# Nanobody substitutions against the accessory protein NosL: a residue-level note

## The starting design and how it sits

The target is the nitrous oxide reductase accessory protein NosL from Campylobacterota, and the sequence shown may be one domain of it. The binder is a nanobody (VHH) that meets it with all three of its loops, CDR1, CDR2 and CDR3. All structures and all statements about binding here are computed, not measured.

Target sequence: MKKTILSLLLCSGIGIAGTSFNTKVLLLDQNASDPVYQLPLKKYEKWLCEAELKNKKKVQFVSVKAMMQAYQHQEYFIKHHLLPTGIKTMYVQDFISGQRVDATKAVYVFGSRVNGPHGDDLIPFVSEENAKLFMMKHGGTKILPFSKLSKGLIRYLDM

Starting nanobody sequence: QVQLQESGGGLVQAGGSLRLSCAASGTVFSNYNMGWYRQAPGKERELVASINASGFIRYADSVKGRFTISRDNAKNTVYLQMNSLKPEDTAVYYCAVFLFELDRGDKPTVYWGQGTQVTVSS

Predicted structure:
Amino acid sequence: MKKTILSLLLCSGIGIAGTSFNTKVLLLDQNASDPVYQLPLKKYEKWLCEAELKNKKKVQFVSVKAMMQAYQHQEYFIKHHLLPTGIKTMYVQDFISGQRVDATKAVYVFGSRVNGPHGDDLIPFVSEENAKLFMMKHGGTKILPFSKLSKGLIRYLDM
Amino acid sequence: QVQLQESGGGLVQAGGSLRLSCAASGTVFSNYNMGWYRQAPGKERELVASINASGFIRYADSVKGRFTISRDNAKNTVYLQMNSLKPEDTAVYYCAVFLFELDRGDKPTVYWGQGTQVTVSS
Repeated sequence: MKKTILSLLLCSGIGIAGTSFNTKVLLLDQNASDPVYQLPLKKYEKWLCEAELKNKKKVQFVSVKAMMQAYQHQEYFIKHHLLPTGIKTMYVQDFISGQRVDATKAVYVFGSRVNGPHGDDLIPFVSEENAKLFMMKHGGTKILPFSKLSKGLIRYLDM
Repeated sequence: QVQLQESGGGLVQAGGSLRLSCAASGTVFSNYNMGWYRQAPGKERELVASINASGFIRYADSVKGRFTISRDNAKNTVYLQMNSLKPEDTAVYYCAVFLFELDRGDKPTVYWGQGTQVTVSS
């Protein structure tokens, strides 16, 4: 049953209240495409990742792999006008709960049976507990910290 | 160690068909990719098609619509159905298995077959 009282307006509501309730989630840019694979973000909302750039603007990506390609090759993306400036902070969302988390503090499942928007990918979680729950259902060979998301691993996922 | 055994190459006239097979044996196949690469004389080895364990497929643009990759995970075997063959498809075709072994440095591990010759005559 929906709680219409909460939607008052102001809007309630209105985005206003919703904004307040959504401070811990990523907000999808409905009309954007990812700058790495040119895939529409709307189609892959569960996979959404976001970077805050050094100019304080935000860029969204279809997946962890997409964001890491941009992060690991920033000069190329800037040179070719795919990013306006460098990346300052990166965010992912827990694949079970949707909770936003700093990408450097998340954990990542490698080797699951789940394909991402552009094939093999990494699946982020706020905790090892959530990652293990996912792996019971969908497989996976390892839970990785952000520091293990190396260029070699990211290249393999796009092979 | 992974070993790959290719079969199905040969000589065929333009417009014809061939079906390549590659059986993989060895350890640890739970999260590996399989594919076909080819190398024509004087050219670099290039991707033809790949398929991951969950069925995600990539094709080179030059073979889309003519070639079909498929995989039988129970047999650890990958297949390449090649239809509407052209003289430009003449090459040695290599089966490949790709995996990333977290304990073996920062490079993908690739196992290659010995290759099978495909020759397409006009």

Residues are numbered sequentially along each chain, not by an antibody scheme.

In the starting model, CDR1 contributes Asn33, whose side chain hydrogen-bonds to target Asp120. In CDR2, Asn52 bonds to target Asn115 and Asp120, Ser54 bonds to the backbone of target Arg113, and Phe56 covers target Asn115, His118 and Gly119. Arg58 forms a salt bridge with target Asp158 and bonds to the backbone of His118 and Met159, though target Lys65, of like charge, is close by.

CDR3 supplies most of the hydrophobic surface. Phe98 rests on target Met159, Phe100 on Gly152, Leu153 and Tyr156, Leu102 on Phe110, Lys142 and Leu144, and Pro108 on Tyr156 and Met159. Asp106 hydrogen-bonds to Ser150 and to the backbone of Gly152. This is the first working design.

## Phe56 and the target's 115–119 loop

The first mutant carries Phe56→Val in CDR2 and Leu99→Gly in CDR3. Together they are predicted to impair binding severely, and the working design stays as it is. Phe56 lies over target Asn115, His118 and Gly119, while Leu99 only grazes Tyr156. Valine is smaller and not aromatic, and glycine has no side chain at all. The model does not settle on a reliable position for the mutant, so the contacts cannot show which change matters more.

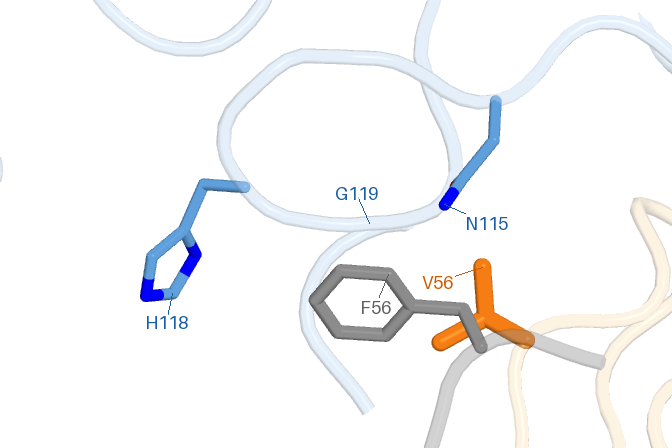
Phe56→Val beside target Asn115, His118 and Gly119, with the old side chain in gray, the new one in orange and the target in blue. The close-ups each come from a single predicted structure, whose polar contacts are dashed; only those that persist from model to model count as bonds in the text.

The next mutant pairs Asn52→Asp with Phe56→Ser, both in CDR2. Predicted affinity falls, and neither substitution is kept. Asp52 still touches target Asp120 and bonds to its backbone, but the bond to Asn115 is gone. Ser56 replaces a broad aromatic contact with one hydrogen bond to Asn115. Nearby, Asn33 moves from Asp120 to Tyr156, and Ser54 exchanges the backbone of Arg113 for Asn115. A likely contributor is charge, since Asp52 sets a second negative group against Asp120.

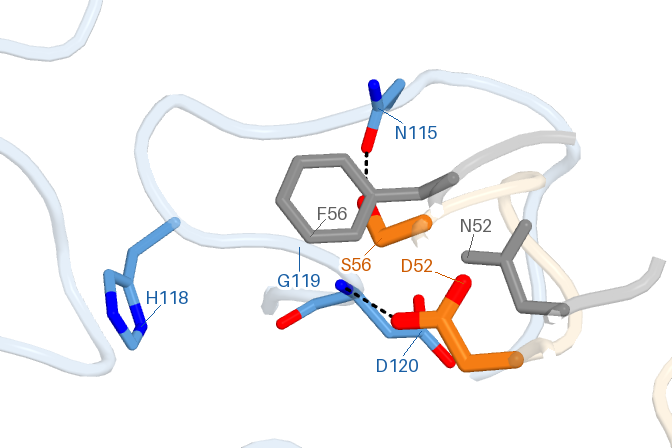
Asn52→Asp and Phe56→Ser near target Asn115, His118, Gly119 and Asp120.

## CDR2 and CDR3 changed together

The following mutant combines Ser54→Trp and Arg58→Ser in CDR2 with Asp106→Gln and Pro108→Leu in CDR3. The set is predicted to be strongly harmful, and the working design is unchanged. Before the change, Ser54 holds the backbone of Arg113, Arg58 pairs with Asp158, Asp106 bonds to Ser150 and the Gly152 backbone, and Pro108 covers Tyr156 and Met159. The new contacts cannot be read with any confidence. Loss of the positive charge that faces Asp158 is a plausible part of the cause, though the other substitutions may share it.

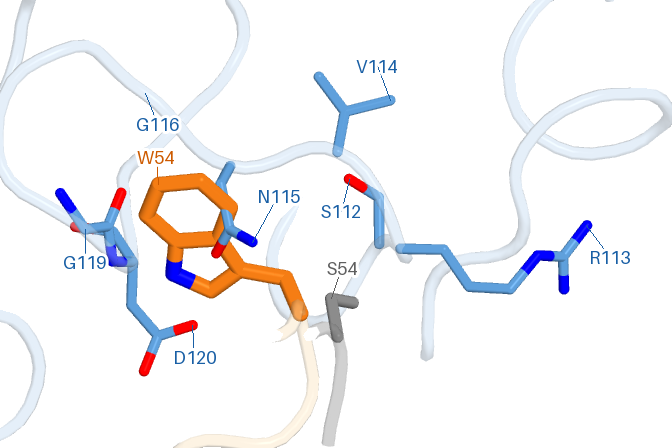
Ser54→Trp laid onto the earlier design's pose, near target Arg113, Asn115, Gly119 and Asp120.

Next come Ser30→Asn in CDR1, Phe56→Tyr in CDR2, and Phe100→Gly and Leu102→Gln in CDR3. The modelled interaction gets much weaker, and none of the four is carried forward. Ser30 has no steady contact to lose, and tyrosine keeps the aromatic ring of Phe56 while adding a hydroxyl. In CDR3, Phe100 rests on Gly152, Leu153 and Tyr156, and Leu102 on Phe110, Lys142 and Leu144. Glycine and glutamine take hydrophobic surface away from both places, which probably hurts, but the mutant's pose is too uncertain to confirm it.

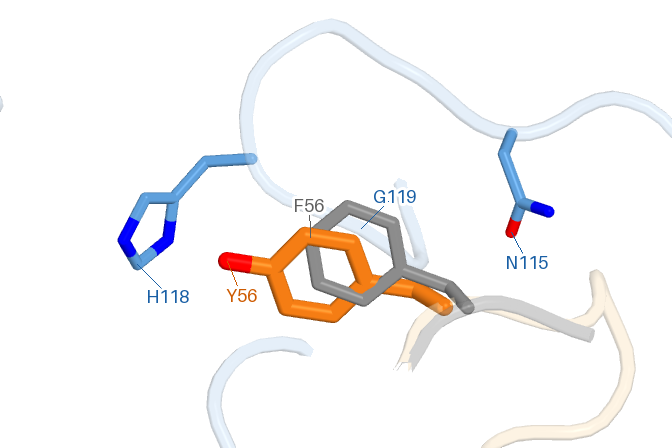
Phe56→Tyr laid onto the earlier design's pose, near target Asn115, His118 and Gly119.

Another mutant changes CDR3 alone, with Phe98→Leu, Leu99→Trp, Phe100→Leu and Pro108→His. It is expected to reduce affinity by a large margin, so the working design stands. Phe98 normally meets Met159, Phe100 meets Gly152, Leu153 and Tyr156, and Pro108 meets Tyr156 and Met159. The leucines remain hydrophobic but lack an aromatic ring, and that loss may matter beside Tyr156 and Met159. With no dependable pose, the effects of Trp99 and His108 cannot be separated from it.

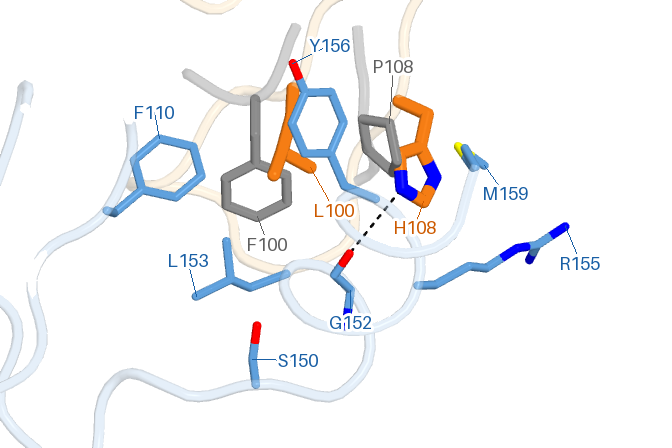
Phe100→Leu and Pro108→His near target Leu153, Arg155, Tyr156 and Met159.

Phe56→Gln then appears with Leu99→Met. This pair, too, is predicted to be very harmful, and it is set aside. Glutamine puts a polar amide where the phenyl ring covers Asn115, His118 and Gly119. Methionine stays hydrophobic at a position that only brushes Tyr156. The mutant's placement is unreliable, and the contacts do not explain the size of the drop.

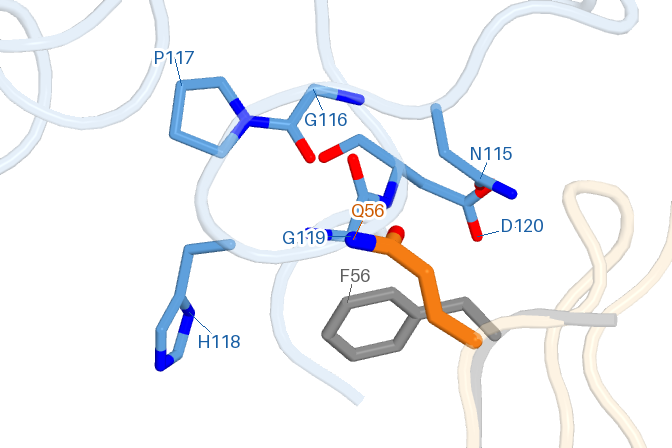
Phe56→Gln laid onto the earlier design's pose, near target Asn115, His118, Gly119 and Asp120.

Ser54→His in CDR2 and Pro108→His in CDR3 form the next mutant. Binding is predicted to be impaired, though less drastically, and both positions keep their earlier residues. The contacts look rich on paper: His54 bonds to the backbone of Ser112 and rests on Arg113, and its own backbone bonds to Asn115. His108 keeps Tyr156 and Met159 and adds Arg155, while binder Asp103 gains a salt bridge with target Lys142. Against this, Asp106 loses its bond to the Gly152 backbone. That loss may contribute, but the contacts as a whole do not account for the result.

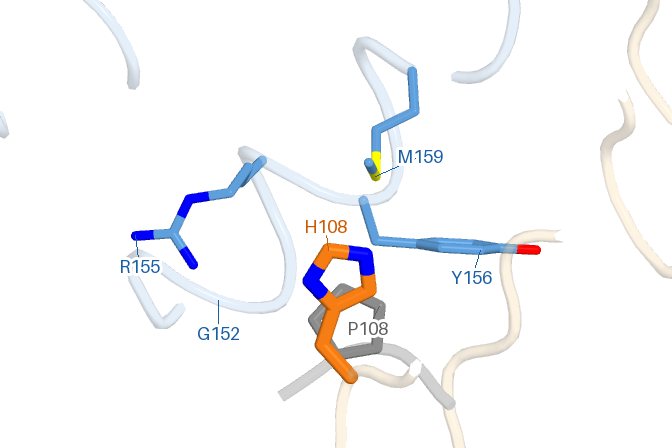
Pro108→His near target Gly152, Arg155, Tyr156 and Met159.

Phe56→Tyr returns, now with Pro108→Lys. Predicted affinity falls steeply, and the working design remains the starting one. Pro108 sits against Tyr156 and Met159, a largely hydrophobic patch with Arg155 nearby. A charged lysine is probably a poor match there. Tyr56 is changed at the same time, however, and no trustworthy pose shows where either side chain goes.

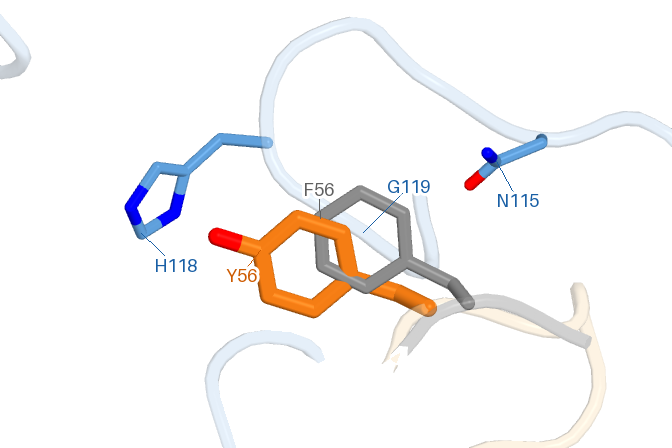
Phe56→Tyr near target Asn115, His118 and Gly119.

## CDR1 and the target's 112–115 loop

This mutant carries Tyr32→Asn in CDR1 and Ser54→Asn in CDR2. It is predicted to improve binding, and both substitutions enter the working design. Tyr32 has no steady contact, and Asn32 does little more than graze Tyr156. Asn54 does more than the serine: it bonds to the backbone of Ser112 and lies along Arg113, while its own backbone bonds to Asn115. The longer, polar side chain may suit this loop. His54 makes the same contacts in a weaker mutant that also alters Pro108, so these contacts alone do not guarantee a gain.

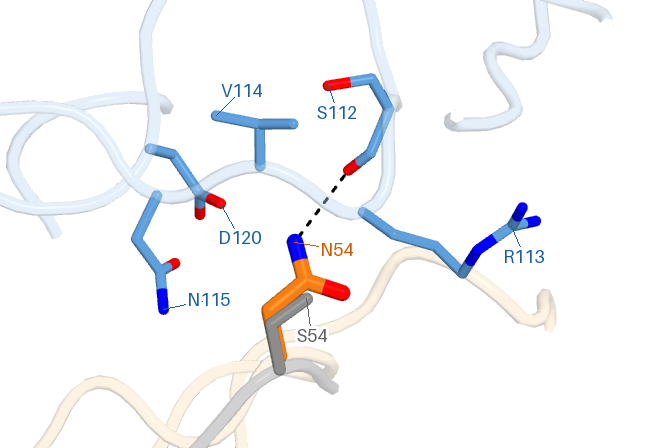
Ser54→Asn near target Ser112, Arg113, Asn115 and Asp120.

From this new working design, one mutant takes Asn32→Met and Asn33→Phe in CDR1, Phe56→His in CDR2 and Leu99→Lys in CDR3. The combination is predicted to be severely harmful and is not kept. The clearest chemical mismatch is at position 33, where asparagine hydrogen-bonds to Asp120 and phenylalanine offers neither a polar group nor a charge in its side chain. This is only a partial inference, because all four changes arrive together and the pose is not reliable.

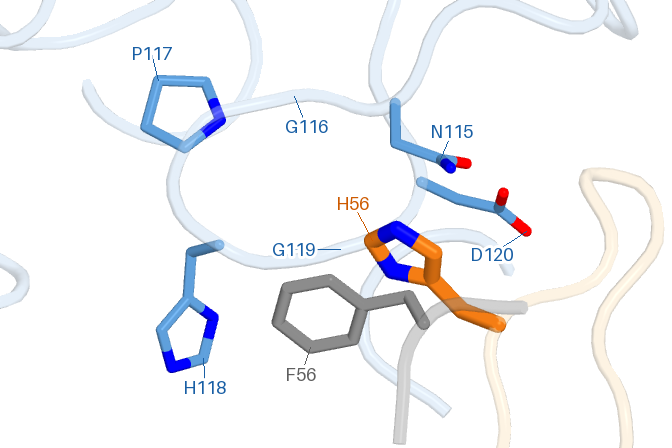
Phe56→His near target Asn115, His118, Gly119 and Asp120.

Asn54→Val in CDR2 comes next, with Val110→Ser in CDR3. The modelled interaction becomes far weaker, so Asn54 and Val110 stay. Val54 touches Asn115 but gives up the bond to the Ser112 backbone, the contact with Arg113 and its own backbone bond to Asn115. Asn52 also loses Asp120. Position 110 has no steady contact before or after. The likeliest reason is that valine's nonpolar side chain cannot replace asparagine's hydrogen bond, and here nothing else takes it over.

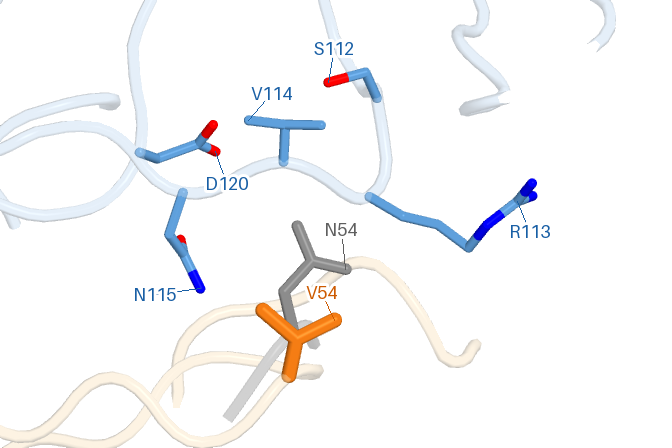
Asn54→Val near target Ser112, Arg113, Asn115 and Asp120.

The next mutant brings Asn33→Lys in CDR1, Asn54→Val and Phe56→Asn in CDR2, and Leu102→Phe in CDR3. It is expected to enhance affinity, and all four substitutions join the working design. Lys33 forms a salt bridge with Asp120, rests on Tyr156 and Met159, and bonds to the backbone of Tyr156, Leu157 and Met159. Val54 keeps contact with Arg113, while Asn56 now bonds to the backbone of Ser112 and still touches Asn115. Phe102 holds Phe110, Lys142 and Leu144 and adds Leu153. Ser50 also gains a bond to the Met159 backbone, whereas Asn52 loses its bond to Asn115. The opposite charges of Lys33 and Asp120 offer a sensible explanation, but no single change can claim the gain.

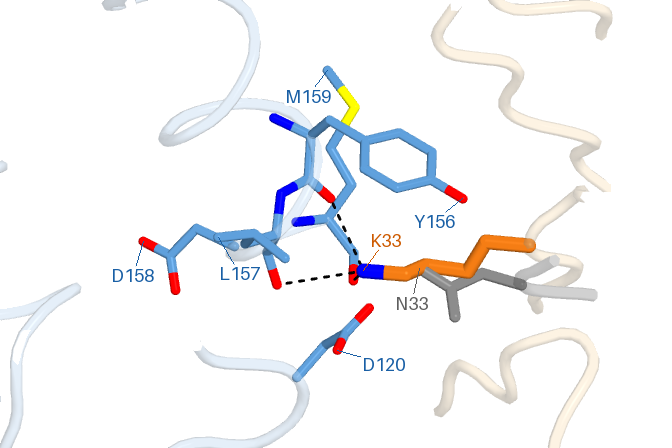
Asn33→Lys near target Asp120, Tyr156, Leu157 and Met159.

## The CDR3 hydrophobic contacts and their neighbors

With Phe102 in place, one mutant combines Ile57→Gln and Arg58→Ser in CDR2 with Phe102→Asn and Asp106→Glu in CDR3. It is predicted to be strongly harmful and is dropped. Gln57 keeps the backbone bond to Asn115. Ser58, by contrast, merely skims Gly119, where Arg58 covers His118 and Gly119 and bonds to the Asp158 backbone. Asn102 loses every steady contact, and Glu106 loses a backbone-to-backbone bond with Gly152. Asn102 is probably too small and too polar to replace phenylalanine against Phe110, Leu144 and Leu153, although the other losses may add to the harm.

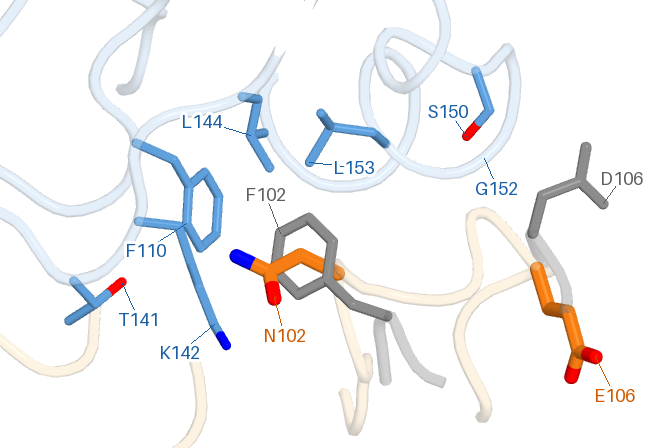
Phe102→Asn and Asp106→Glu near target Phe110, Lys142, Leu144, Ser150 and Leu153.

Asn56→Gln and Phe102→Trp make up the following mutant. Its predicted affinity is much lower, and the working design holds. Gln56 reaches the backbone of Ser112, Arg113 and Val114 but no longer rests on Asn115. Trp102 meets the same target residues as Phe102. Arg58 gains a salt bridge with Asp158 yet leaves His118 and Gly119, and Lys33 loses part of its contact with Asp120. Tryptophan's extra bulk may fit less well, but the contacts do not explain so large a fall.

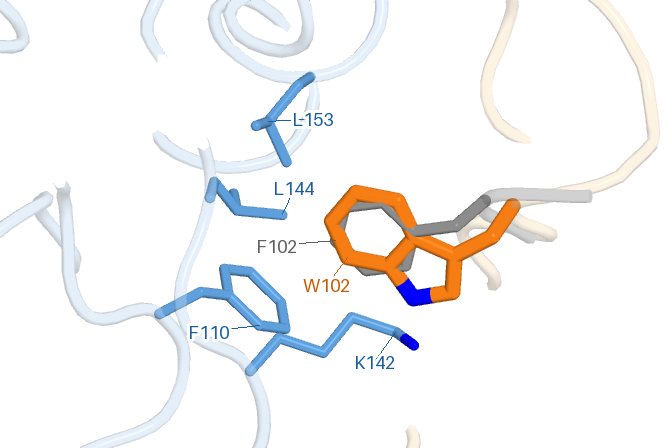
Phe102→Trp near target Phe110, Lys142, Leu144 and Leu153.

A further mutant places tyrosine twice, as Ser50→Tyr in CDR2 and Phe98→Tyr in CDR3. The pair is predicted to be harmful, and neither is retained. Tyr50 keeps the bond to the Met159 backbone and adds contact with that residue. Tyr98 stays on Met159, but its contact with Tyr156 becomes a bond from its own backbone. Elsewhere, Lys33 loses its bond to the Leu157 backbone and some of its contact with Asp120, and Asn52 loses Asp120 altogether. The added size at both positions may disturb these neighbors, though that remains a guess.

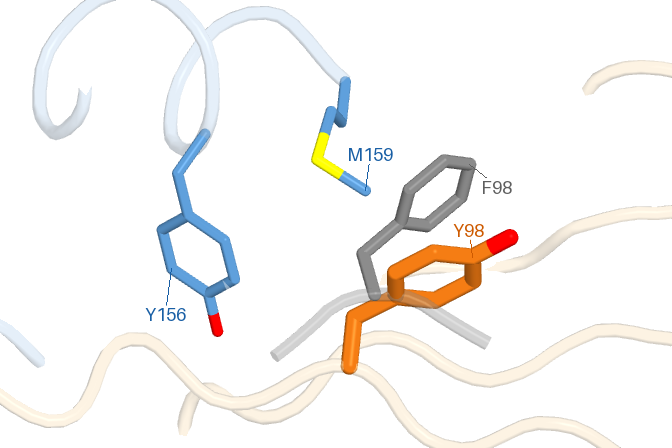
Phe98→Tyr near target Tyr156 and Met159.

Asn52→Ser in CDR2 is then joined by Pro108→Leu in CDR3. The modelled interaction gets stronger, and both substitutions are carried into the working design. Ser52 only skims Asp120, but Asn56 now bonds to that residue. Leu108 rests on Arg155, Tyr156 and Met159, giving up Gly152. Asn32 gains a backbone bond to Tyr156, and Asp106 a salt bridge with Lys148. Leucine's hydrophobic side chain plausibly suits Tyr156 and Met159, but its share of the gain cannot be separated from that of Ser52.

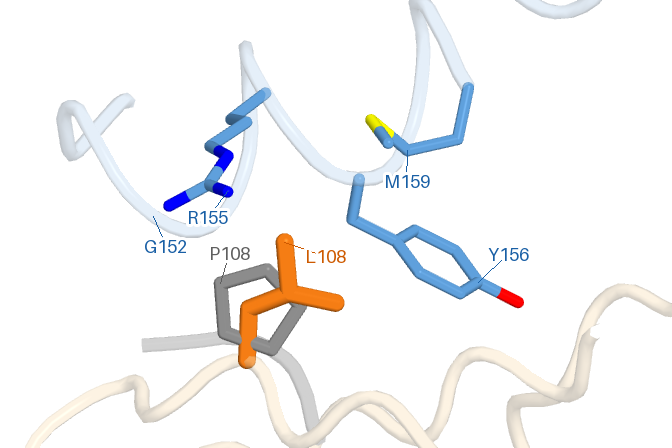
Pro108→Leu near target Gly152, Arg155, Tyr156 and Met159.

## The final design

The mutant with Ser52 and Leu108 is the best overall. It is predicted to bind far better than the starting design, and its modelled interface is a confident one. It differs from the start by Tyr32→Asn, Asn33→Lys, Asn52→Ser, Ser54→Val, Phe56→Asn, Leu102→Phe and Pro108→Leu.

Final nanobody sequence: QVQLQESGGGLVQAGGSLRLSCAASGTVFSNNKMGWYRQAPGKERELVASISAVGNIRYADSVKGRFTISRDNAKNTVYLQMNSLKPEDTAVYYCAVFLFEFDRGDKLTVYWGQGTQVTVSS

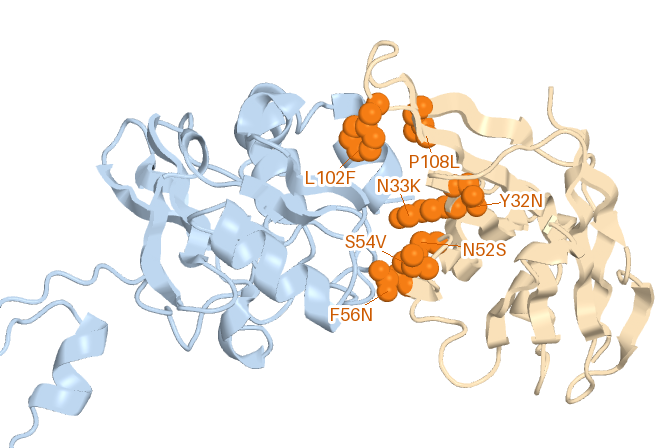
The whole final complex, with the target in pale blue, the binder in pale orange and the side chains that differ from the start as orange spheres.

## What this target wants from a binder

The predictions favor a hydrophobic CDR3 flanked by well-placed charges. Phenylalanine at 98 and 100 covers Met159, Tyr156, Gly152 and Leu153, and mutants that replace either one are all predicted to be weaker. Position 102 favors phenylalanine against Phe110, Leu144 and Leu153, while the mutants with glutamine, asparagine or tryptophan there fare badly. At 108, leucine is part of the best design, though it also occurs in a poor mutant with several other changes. Histidine and lysine appear there only in weaker ones.

Charge should oppose charge. A lysine at 33 suits Asp120, and an acidic residue at 52, facing the same aspartate, is best avoided. Arg58 is worth keeping near Asp158, as both mutants with serine there are predicted to be much weaker. Asp106 is also worth keeping, near Lys148 and Ser150, since neither glutamine nor glutamate appears in a favored mutant.

The 112–115 loop favors a polar side chain that can reach its backbone. Asn56 does this in the final design, and Val54 is favored only when Asn56 is present. Leu99 touches little, yet every mutant that changes it is predicted to be much weaker, so it is safer left alone. Because every mutant here combines substitutions, these preferences describe residues in context, not the proven effect of any one change.